# Side-chain swaps in an antibody Fv against a thioesterase domain-containing protein

The target was a thioesterase domain-containing protein from Pseudoflavonifractor sp. An184.

Target sequence: MTDYLPIWMWIPHILCALGAEGPGLLAGRFYGTLNGKQKERGAETSMDESTPVNLKPLECRSNRPHQFSTANGIFVTKIEPGRAEGFLQVTRDSLNPHGKVHGGALAALADTVGGNCACARGRSCVTASQSMEFLRPAEGPYITCVATPKKEGHTLSVIQVELSNAEGKLVATGTFTFFMMDQW

Starting Fv, with VH and VL each numbered sequentially: VH: EVQLVESGGGVVQPGRSLRLSCAASGFTFSRYMMHWVRQAPGKGPEWVAVIVFGNMLKHSADSVKGRFTISRDNSFNTLYLQMNSLGPEDTAVYYCARRKFESPLVKTDDDYDFWGQGTLVTVSS VL: QSVLTQPPSVSGAPGQRVTISCTGSSSNIGEFNDVHWYQQLPGRAPKLLIFDNNKRASGVPDRFSGSKSGTSASLAITGLQTEDEAYYYCQSWDSSIYEYVFGGGTKVTVL

The predicted pose of the binder on its target:
């Protein structure tokens, strides 16, 4: 029952190193190898100058090891203009004393995915404020987050987040305000 | 009109592999949780697996863990089930199904879930 | 055995009321576990009938209703009609095993 975590721990590094999507397709390389390659490859495509901002570098940066988010099982799965998606892999370290997912872990998931939504048009940001409503006890095996903008201003972006359990039931909602900065 | 059309079923020998496909149309495929659910002859449905977003977040029943892999291609609106090491207990009709997220902020007329017609997998010698 | 327990069959004459029980535990039919109901006609895929305990799916007549109390759920069919002869399944999420779970099904026989 504990084998799920090793697969999750490898997927972000493999995707960033190869610049590819598709977990588990890399020749059956699962947990147990220490020979995983940790190198960042620029996502180079033969796209013309009219294409949208390439978001793979942002996705790779967000999923690098040794950050607060990834150290706590928080991963970003998609970033596009007007939407970001991610999840929290629930472990014992995600839980409050009652054995439910800690509200701080949920807020951190929301901040990570919300921030990537705010940055999805090529600008960096920092969190200015947040509010969260916790609606239902949250449990494993994972919690998902979807972020969408309410307002994308020049100085401030207001991002709405919805957090769901594995059944797709809403466990939390929130509103984040990000202070927009220079290009990333 | 929402459609889910399963294919790839058939008769296979024990120990072999089979890959099922489910072609989706009539909705924004990438926004839905997608499931495989199977039903053995004369029995109730049994959940097999779910995939939530791209291919990173997925979960399967203990009865098929390590043998079956759910995946999706959101650019071709297709769901897959790779079934390895098949045994007689895997004989069933396999349905793909979609399920929406609960969202008070996004109103939609979509039903809570929708099922395809199924494809039969028979594992016999 | 099915995680959710349903009676194997119930019967009634046209126009009567029948009920189908679905019994579980606190991990699958509890305060925060919603129960869904499916109708399956012979040779067809299961079709959603009731979701979130008591909400009717699109196109479902109001003679079908659902309820949940304690660790049990119930589907009621009033004004029973011949076309209601089918198998009925309850479904929920089990938070102890992290699986979607179904009942074994109940055959409704119309006179």
């Amino acid at each position: 029952m504990t084998d799920y975590l090793p697969i999750w721990m490898w997927i972000p590094h493999i995707l960033c190193a190869l610049g590819a999507e598709g977990p588990g397709l890399l020749a059956g390389r699962f947990y147990g190898t220490l020979n995983g390659k940790q190198k960042e490859r620029g996502a180079e495509t033969s796209m013309d100058e009219s294409t949208p901002v390439n978001l793979k570098p942002l996705e790779c940066r967000s999923n690098r090891p040794h950050q607060f988010s990834t150290a706590n099982g928080i991963f970003v799965t998609k970033i596009e203009p007007g939407r970001a998606e991610g999840f929290l892999q629930v472990t014992r370290d995600s839980l409050n004393p009652h054995g439910k997912v800690h509200g701080g872990a949920l807020a951190a998931l929301a901040d990570t995915v919300g921030g990537n939504c705010a940055c999805a048009r090529g600008r960096s940001c920092v969190t200015a404020s947040q509010s969260m409503e916790f609606l239902r006890p949250a449990e494993g095996p994972y919690i998902t987050c979807v972020a969408t903008p309410k307002k994308e201003g020049h100085t401030l972006s207001v991002i709405q987040v919805e957090l769901s359990n594995a059944e797709g039931k809403l466990v939390a909602t929130g509103t984040f305000t990000f202070f927009m900065m220079d290009q990333w | 009109e929402v459609q889910l059309v399963e294919s790839g079923g058939g008769v296979v020998q024990p120990g072999r592999s089979l890959r099922l496909s489910c072609a989706a149309s009539g909705f924004t495929f990438s926004r839905y949780m997608m499931h495989w659910v199977r039903q053995a002859p004369g029995k109730g449905p049994e959940w097999v697996a779910v995939i939530v977003f791209g291919n990173m977040l997925k979960h399967s029943a203990d009865s098929v863990k390590g043998r079956f892999t759910i995946s999706r291609d959101n650019s071709f609106n297709t769901l897959y089930l790779q079934m390895n090491s098949l045994g007689p207990e895997d004989t069933a009709v396999y349905y793909c199904a979609r399920r929406k997220f609960e969202s008070p902020l996004v109103k939609t007329d979509d039903d809570y879930d929708f099922w395809g017609q199924g494809t039969l997998v028979t594992v016999s010698s | 055995q099915s995680v959710l327990t349903q009676p194997p069959s119930v019967s009634g004459a046209p126009g009567q009321r029948v009920t189908i029980s679905c019994t579980g535990s606190s991990s699958n039919i509890g305060e925060f576990n919603d129960v869904h109901w499916y109708q399956q006609l012979p040779g067809r895929a299961p079709k959603l009938l009731i979701f979130d305990n008591n909400k009717r799916a699109s196109g479902v007549p109001d003679r079908f209703s659902g309820s949940k109390s304690g660790t049990s759920a119930s589907l009621a069919i009033t004004g029973l009609q011949t076309e209601d002869e089918a198998y009925y399944y309850c479904q929920s999420w089990d938070s102890s095993i992290y699986e979607y779970v179904f009942g074994g099904g109940t055959k409704v026989t119309v006179l």

All structures and binding effects here were computed, not measured.

## Mutant 1: VH 103

Arginine went in place of VH Ser103, a CDR-H3 residue that hydrogen-bonded to target Glu162. The swap left the predicted interaction essentially undisturbed. Arginine lay against target Leu170 instead of pairing with the glutamate, perhaps trading one modest contact for another. The starting design remained the incumbent.

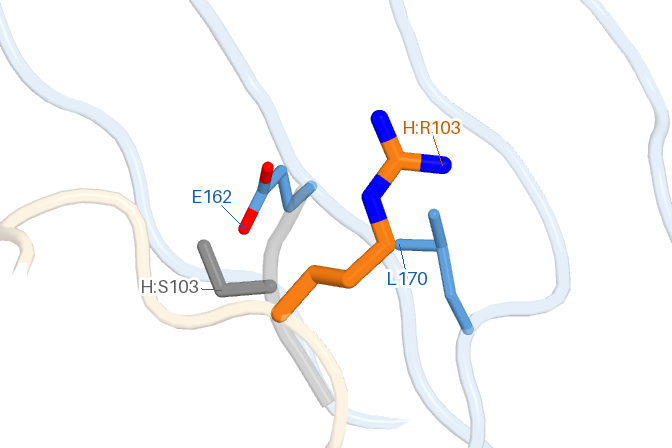
Arginine in place of VH Ser103 near target Glu162 and Leu170, with the old side chain gray, the new one orange and target residues blue. In every panel, a dashed line is a polar contact in that particular model; some don't hold up in repeat predictions, and the text doesn't count them.

## Mutant 2: VH 112

Next came lysine in place of VH Tyr112, which only grazed target Glu167 and Lys169 from CDR-H3. Taken on its own, this swap was predicted to disfavor binding. Lysine found no lasting partner, and VH Met33, VH Phe101 and VL Phe32 each lost target contacts. The tyrosine ring may have been bracing the surrounding loops.

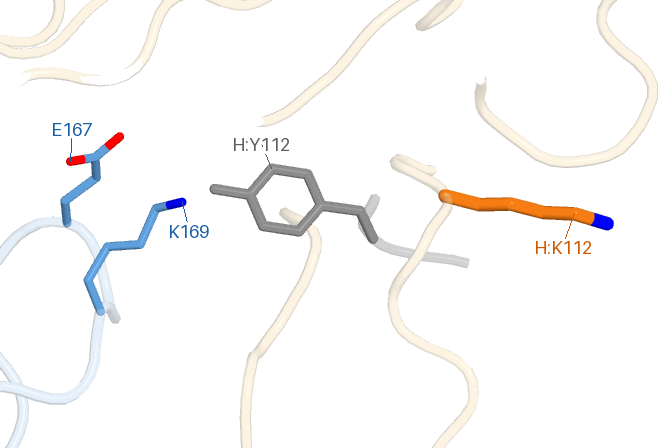
Lysine in place of VH Tyr112, with target Glu167 and Lys169.

## Mutant 3: VH 112

This mutant had asparagine in place of the same lightly touching VH Tyr112. It showed sharply reduced predicted binding, and no reliable bound arrangement emerged. Neither polar replacement stood in for the ring, which suggested a structural role.

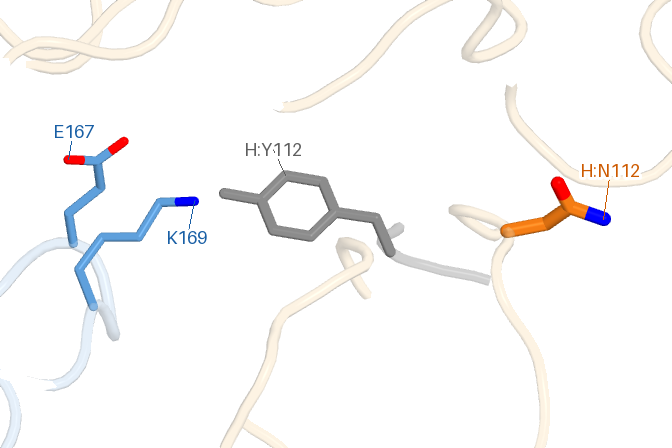
Asparagine in place of VH Tyr112, overlaid on the earlier pose beside target Glu167 and Lys169.

## Mutant 4: VH 31, VH 33 and VL 100

Tyrosine went in place of VH Arg31, glutamine in place of VH Met33, and proline in place of VL Tyr100. In CDR-H1, Arg31 had leaned on the like-charged target Arg83, and Met33 on target Glu167 and Gly168. In CDR-L3, Tyr100 had touched target Glu167 and hydrogen-bonded to the Ala166 backbone.

The modelled result was impaired binding. The new tyrosine still met Arg83, but glutamine only skimmed the target's 166–168 loop and proline lost steady contact. Poorer packing there may have outweighed any relief of charge repulsion.

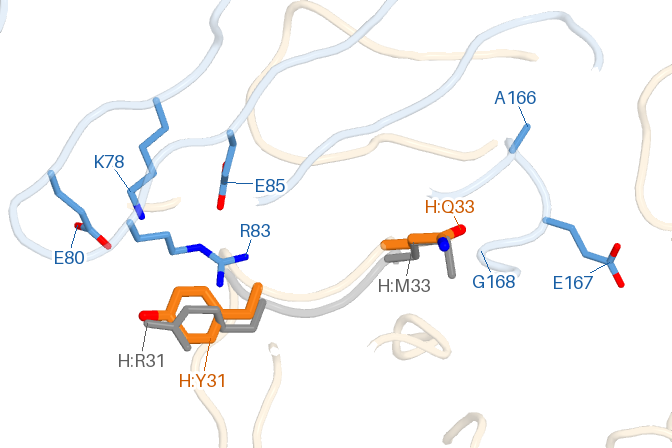
Tyrosine in place of VH Arg31 and glutamine in place of VH Met33, with target Arg83 and Ala166 to Gly168.

## Mutant 5: VH 33

Here the only swap was leucine in place of VH Met33, the neighbor of target Glu167 and Gly168. Relative to the incumbent, it probably bound worse in the model. Like glutamine, leucine merely brushed that loop. Methionine's unbranched, flexible shape seemed to matter beyond simple hydrophobicity.

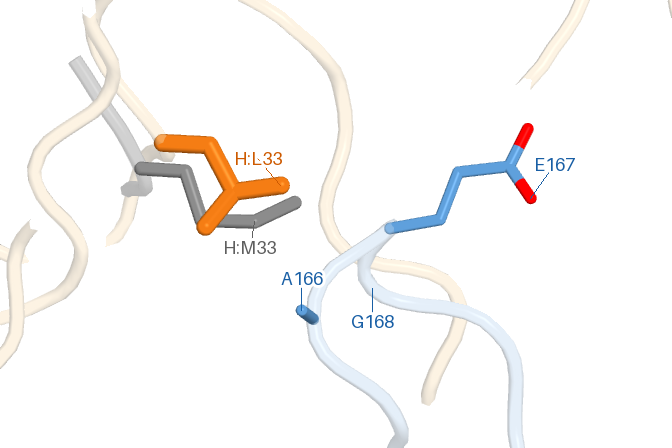
Leucine in place of VH Met33, with target Ala166, Glu167 and Gly168.

## Mutant 6: VL 34

Glycine went in place of VL Asp34, a CDR-L1 residue salt-bridged to target Lys169. With glycine present, the binder's hold was expected to loosen. The bridge vanished, as did the backbone hydrogen bond from VL Phe32 to target Arg136. A new bridge between VH Glu102 and Arg136 apparently could not replace the acid beside Lys169.

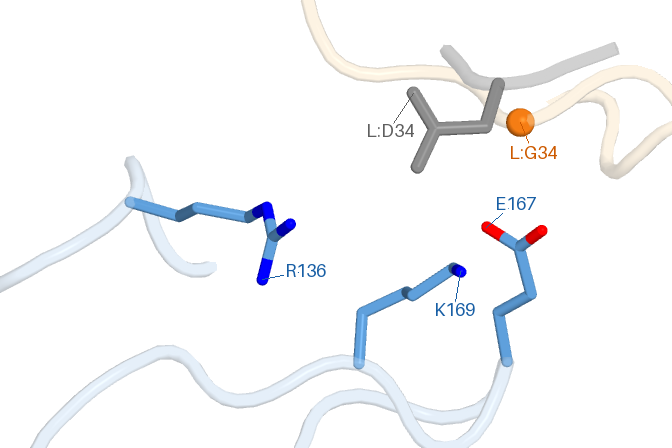
Glycine in place of VL Asp34, with target Arg136, Glu167 and Lys169.

## Mutant 7: VH 57

This mutant had valine in place of VH Leu57, which rested on target Phe87 and Tyr142 from CDR-H2. The swap reinforced the predicted interaction, making this the new incumbent.

Valine kept both aromatic partners, while VH Met56 moved from target Phe87 to Pro12. The smaller side chain may have fitted more comfortably, but the contacts did not explain the gain: Met56 had also reached Pro12 in unsuccessful mutants.

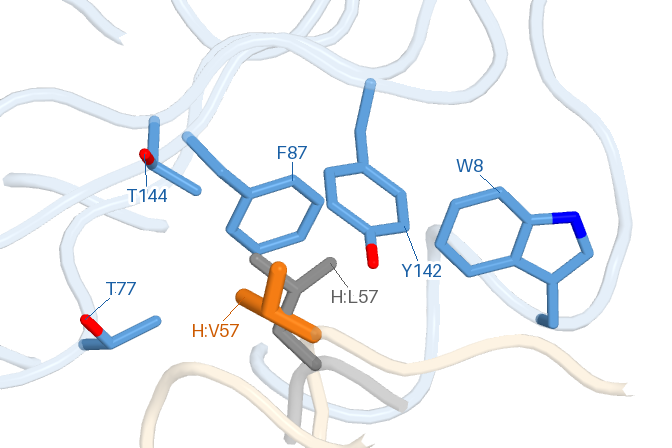
Valine in place of VH Leu57, with target Phe87 and Tyr142.

## Mutant 8: VH 59, VL 52 and VL 93

Asparagine went in place of VH His59, phenylalanine in place of VL Asp52, and tyrosine in place of VL Trp93. His59 (CDR-H2) had touched target Pro141 and hydrogen-bonded to Tyr142. Asp52 (CDR-L2) had salt-bridged target Lys169, and Trp93 (CDR-L3) had spanned target Pro141, Ala166 and Glu167.

Taken together, the swaps were predicted to disfavor binding strongly. Asparagine lost Tyr142, phenylalanine touched Lys169 without balancing its charge, and tyrosine no longer reached Pro141. Any of these losses could have contributed.

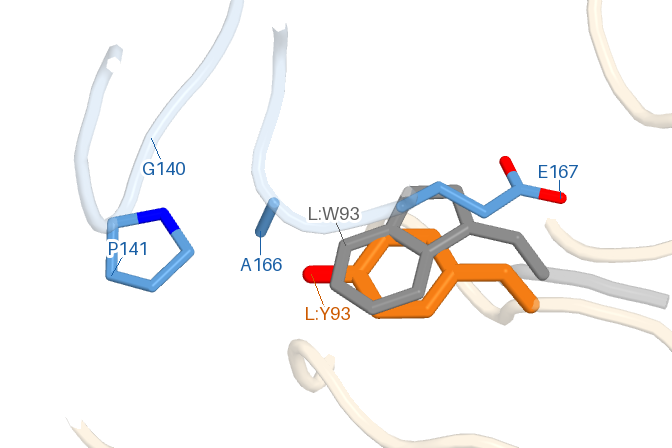
Tyrosine in place of VL Trp93, with target Pro141, Ala166 and Glu167.

## Mutant 9: VH 104, VH 105 and VL 100

The swaps were arginine in place of VH Pro104, phenylalanine in place of VH Leu105, and phenylalanine in place of VL Tyr100. In CDR-H3, Pro104 had touched target Leu170, and Leu105 target Gln160 and Glu162. Tyr100 had contacted target Ala166 and Glu167.

This variant showed improved predicted binding and became the incumbent. Arg104 kept Leu170 and added packing on target Leu135, a salt bridge to Glu133 and a backbone hydrogen bond to Glu162. Phe105 kept leucine's partners, while Phe100 retained Glu167 but lost the Ala166 bond. Removing proline freed a backbone NH, which may have helped, though no swap could be credited alone.

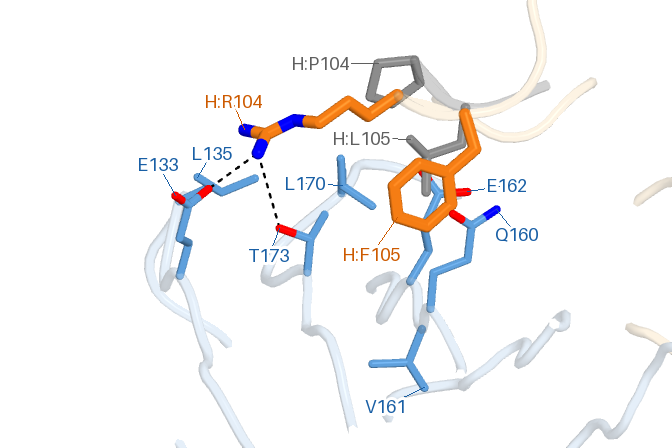
Arginine in place of VH Pro104 and phenylalanine in place of VH Leu105, with target Glu133, Leu135, Gln160, Glu162 and Leu170.

## Mutant 10: VH 103, VL 95 and VL 98

Asparagine went in place of VH Ser103, glycine in place of VL Ser95, and arginine in place of VL Tyr98. Ser103 had hydrogen-bonded to target Glu162. In CDR-L3, Ser95 had grazed target Glu139, and Tyr98 had covered target Gly140 and Pro141.

The model returned impaired binding. Asparagine lost the hydrogen bond, while glycine and arginine kept similar contacts. Since mutant 1 had tolerated losing that bond, the cause stayed unclear.

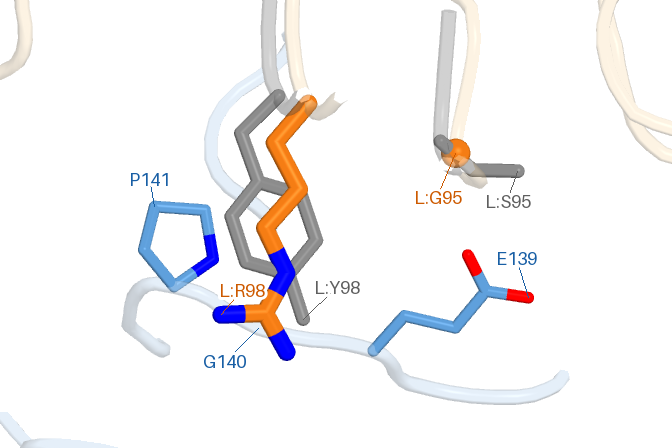
Arginine in place of VL Tyr98 and glycine in place of VL Ser95, with target Glu139, Gly140 and Pro141.

## Mutant 11: VH 104

Histidine went in place of VH Arg104, which engaged target Glu133, Leu135, Glu162 and Leu170. Relative to the incumbent, predicted binding was probably the same, and arginine stayed. Histidine kept only Leu170 and the backbone bond to Glu162, so the salt bridge looked dispensable.

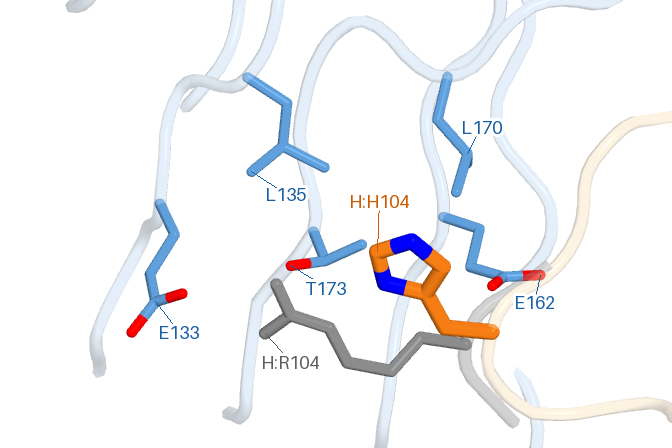
Histidine in place of VH Arg104, with target Glu133, Leu135, Glu162 and Leu170.

## Mutant 12: VH 105

Next was tyrosine in place of VH Phe105, which lay across target Gln160 and Glu162. With tyrosine present, the binder's grip was expected to hold about steady. The packing and the backbone bond to Glu162 survived, and the hydroxyl seemed to add nothing. Phenylalanine stayed.

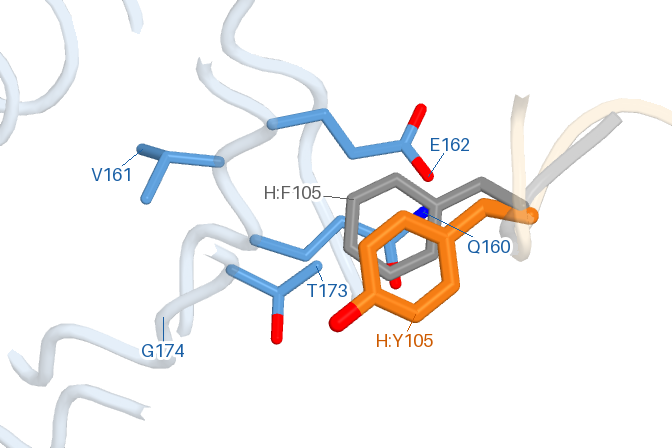
Tyrosine in place of VH Phe105, with target Gln160 and Glu162.

## Mutant 13: VH 105, VL 32 and VL 52

Tyrosine in place of VH Phe105 was combined with proline in place of VL Phe32 and glutamine in place of VL Asp52. Phe105 had covered target Gln160 and Glu162, Phe32 (CDR-L1) had held target Arg136 and Pro137, and Asp52 had paired with target Lys169.

These swaps severely undermined the predicted interaction. The Fv shifted position, and none of the new residues kept steady contact. Because Tyr105 alone had been neutral, suspicion fell on the VL swaps, which removed a ring and a charge pair.

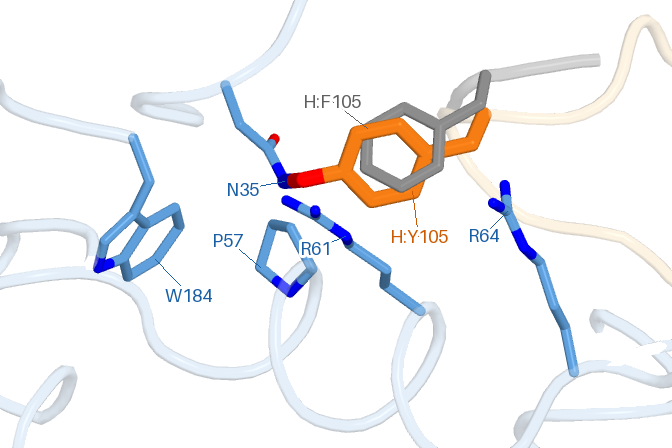
Tyrosine in place of VH Phe105, with the old binder overlaid on the new pose near target Asn35, Pro57, Arg61, Arg64 and Trp184.

## Mutant 14: VL 98

Histidine went in place of VL Tyr98, the ring over target Gly140 and Pro141. Taken on its own, it appeared binding-neutral in the model. Both contacts persisted, suggesting that a smaller ring covered this turn adequately. Tyrosine stayed.

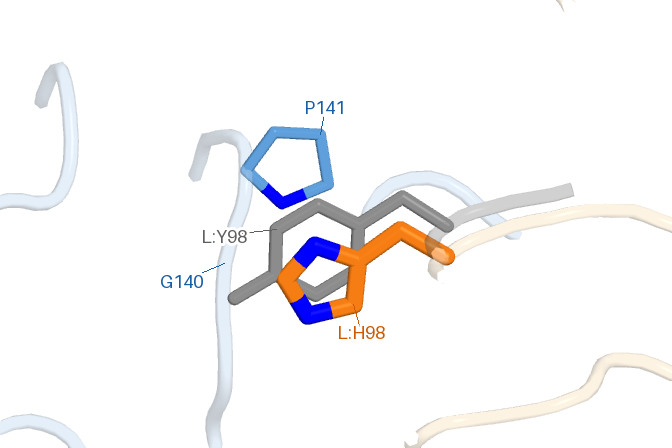
Histidine in place of VL Tyr98, with target Gly140 and Pro141.

## Mutant 15: VH 52

This mutant had glutamine in place of VH Val52, a CDR-H2 residue touching target Tyr142. It showed improved predicted binding and took over as incumbent.

Glutamine kept that packing, reached target Thr144, and hydrogen-bonded to Tyr142 and the Ala166 backbone. VH Met33, Phe53 and Met56 each gave up some packing. The longer amide probably paid for this by satisfying polar groups that valine could not.

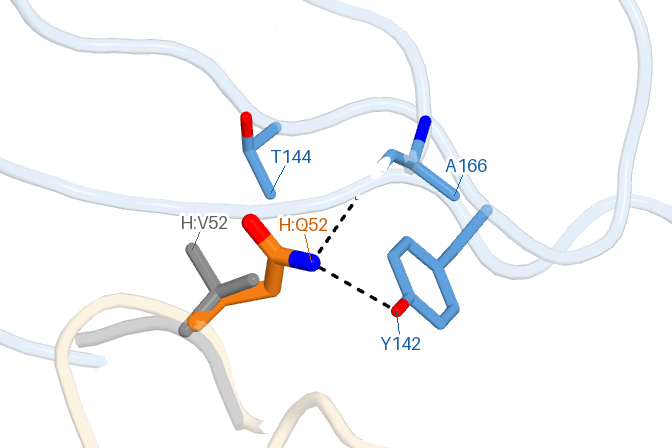
Glutamine in place of VH Val52, with target Tyr142, Thr144 and Ala166.

## Mutant 16: VL 95

Tyrosine went in place of VL Ser95, which only grazed target Glu139. The computed result was essentially unaltered binding. The ring settled against Glu139, but VH Phe105 lost its backbone bond to target Glu162, possibly cancelling any gain. Serine stayed.

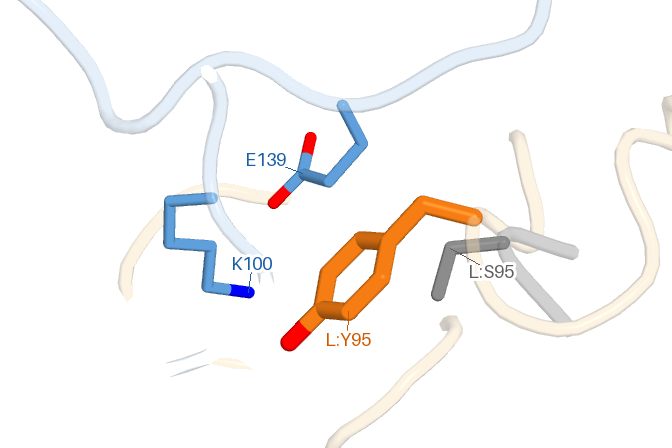
Tyrosine in place of VL Ser95, with target Lys100 and Glu139.

## What the predictions favored

Mutant 15 was the best overall, with a confidently modelled interface and far better predicted binding than the start. It carried VH Gln52, Val57, Arg104 and Phe105, plus VL Phe100.

Final sequence: VH: EVQLVESGGGVVQPGRSLRLSCAASGFTFSRYMMHWVRQAPGKGPEWVAVIQFGNMVKHSADSVKGRFTISRDNSFNTLYLQMNSLGPEDTAVYYCARRKFESRFVKTDDDYDFWGQGTLVTVSS VL: QSVLTQPPSVSGAPGQRVTISCTGSSSNIGEFNDVHWYQQLPGRAPKLLIFDNNKRASGVPDRFSGSKSGTSASLAITGLQTEDEAYYYCQSWDSSIYEFVFGGGTKVTVL

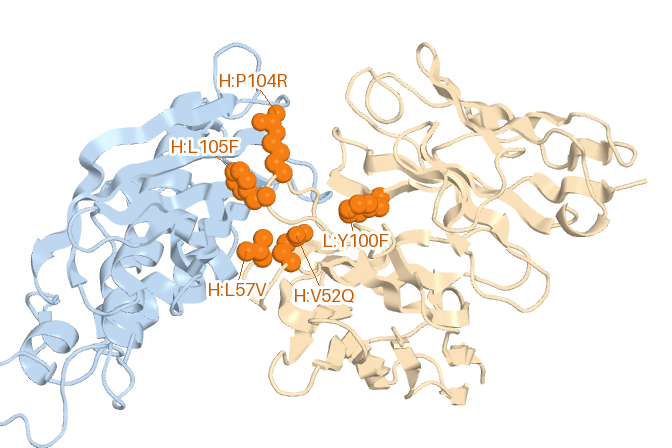
The final complex, with the target pale blue, the binder pale orange and side chains changed from the start as orange spheres.

Around target Tyr142, the predictions favored a hydrogen-bonding amide at VH 52 and a compact hydrophobe at VH 57. The target's 166–169 loop suited methionine at VH 33 and an aromatic ring at VL 100, with an acid at VL 34 facing Lys169. VL Asp52, Phe32 and Trp93 and VH His59 also looked worth keeping, though they were changed only in combinations.

CDR-H3 carried backbone hydrogen bonds to target Glu162 and Gly168. Arginine or histidine served at VH 104, and phenylalanine or tyrosine at VH 105. VH 103, VL 95 and VL 98 each tolerated the single swap tried there.

The predictions argued against removing the acids around target Lys169, putting leucine at VH 33, or trading the ring of VH Tyr112 for a polar side chain, however little that ring touched the target.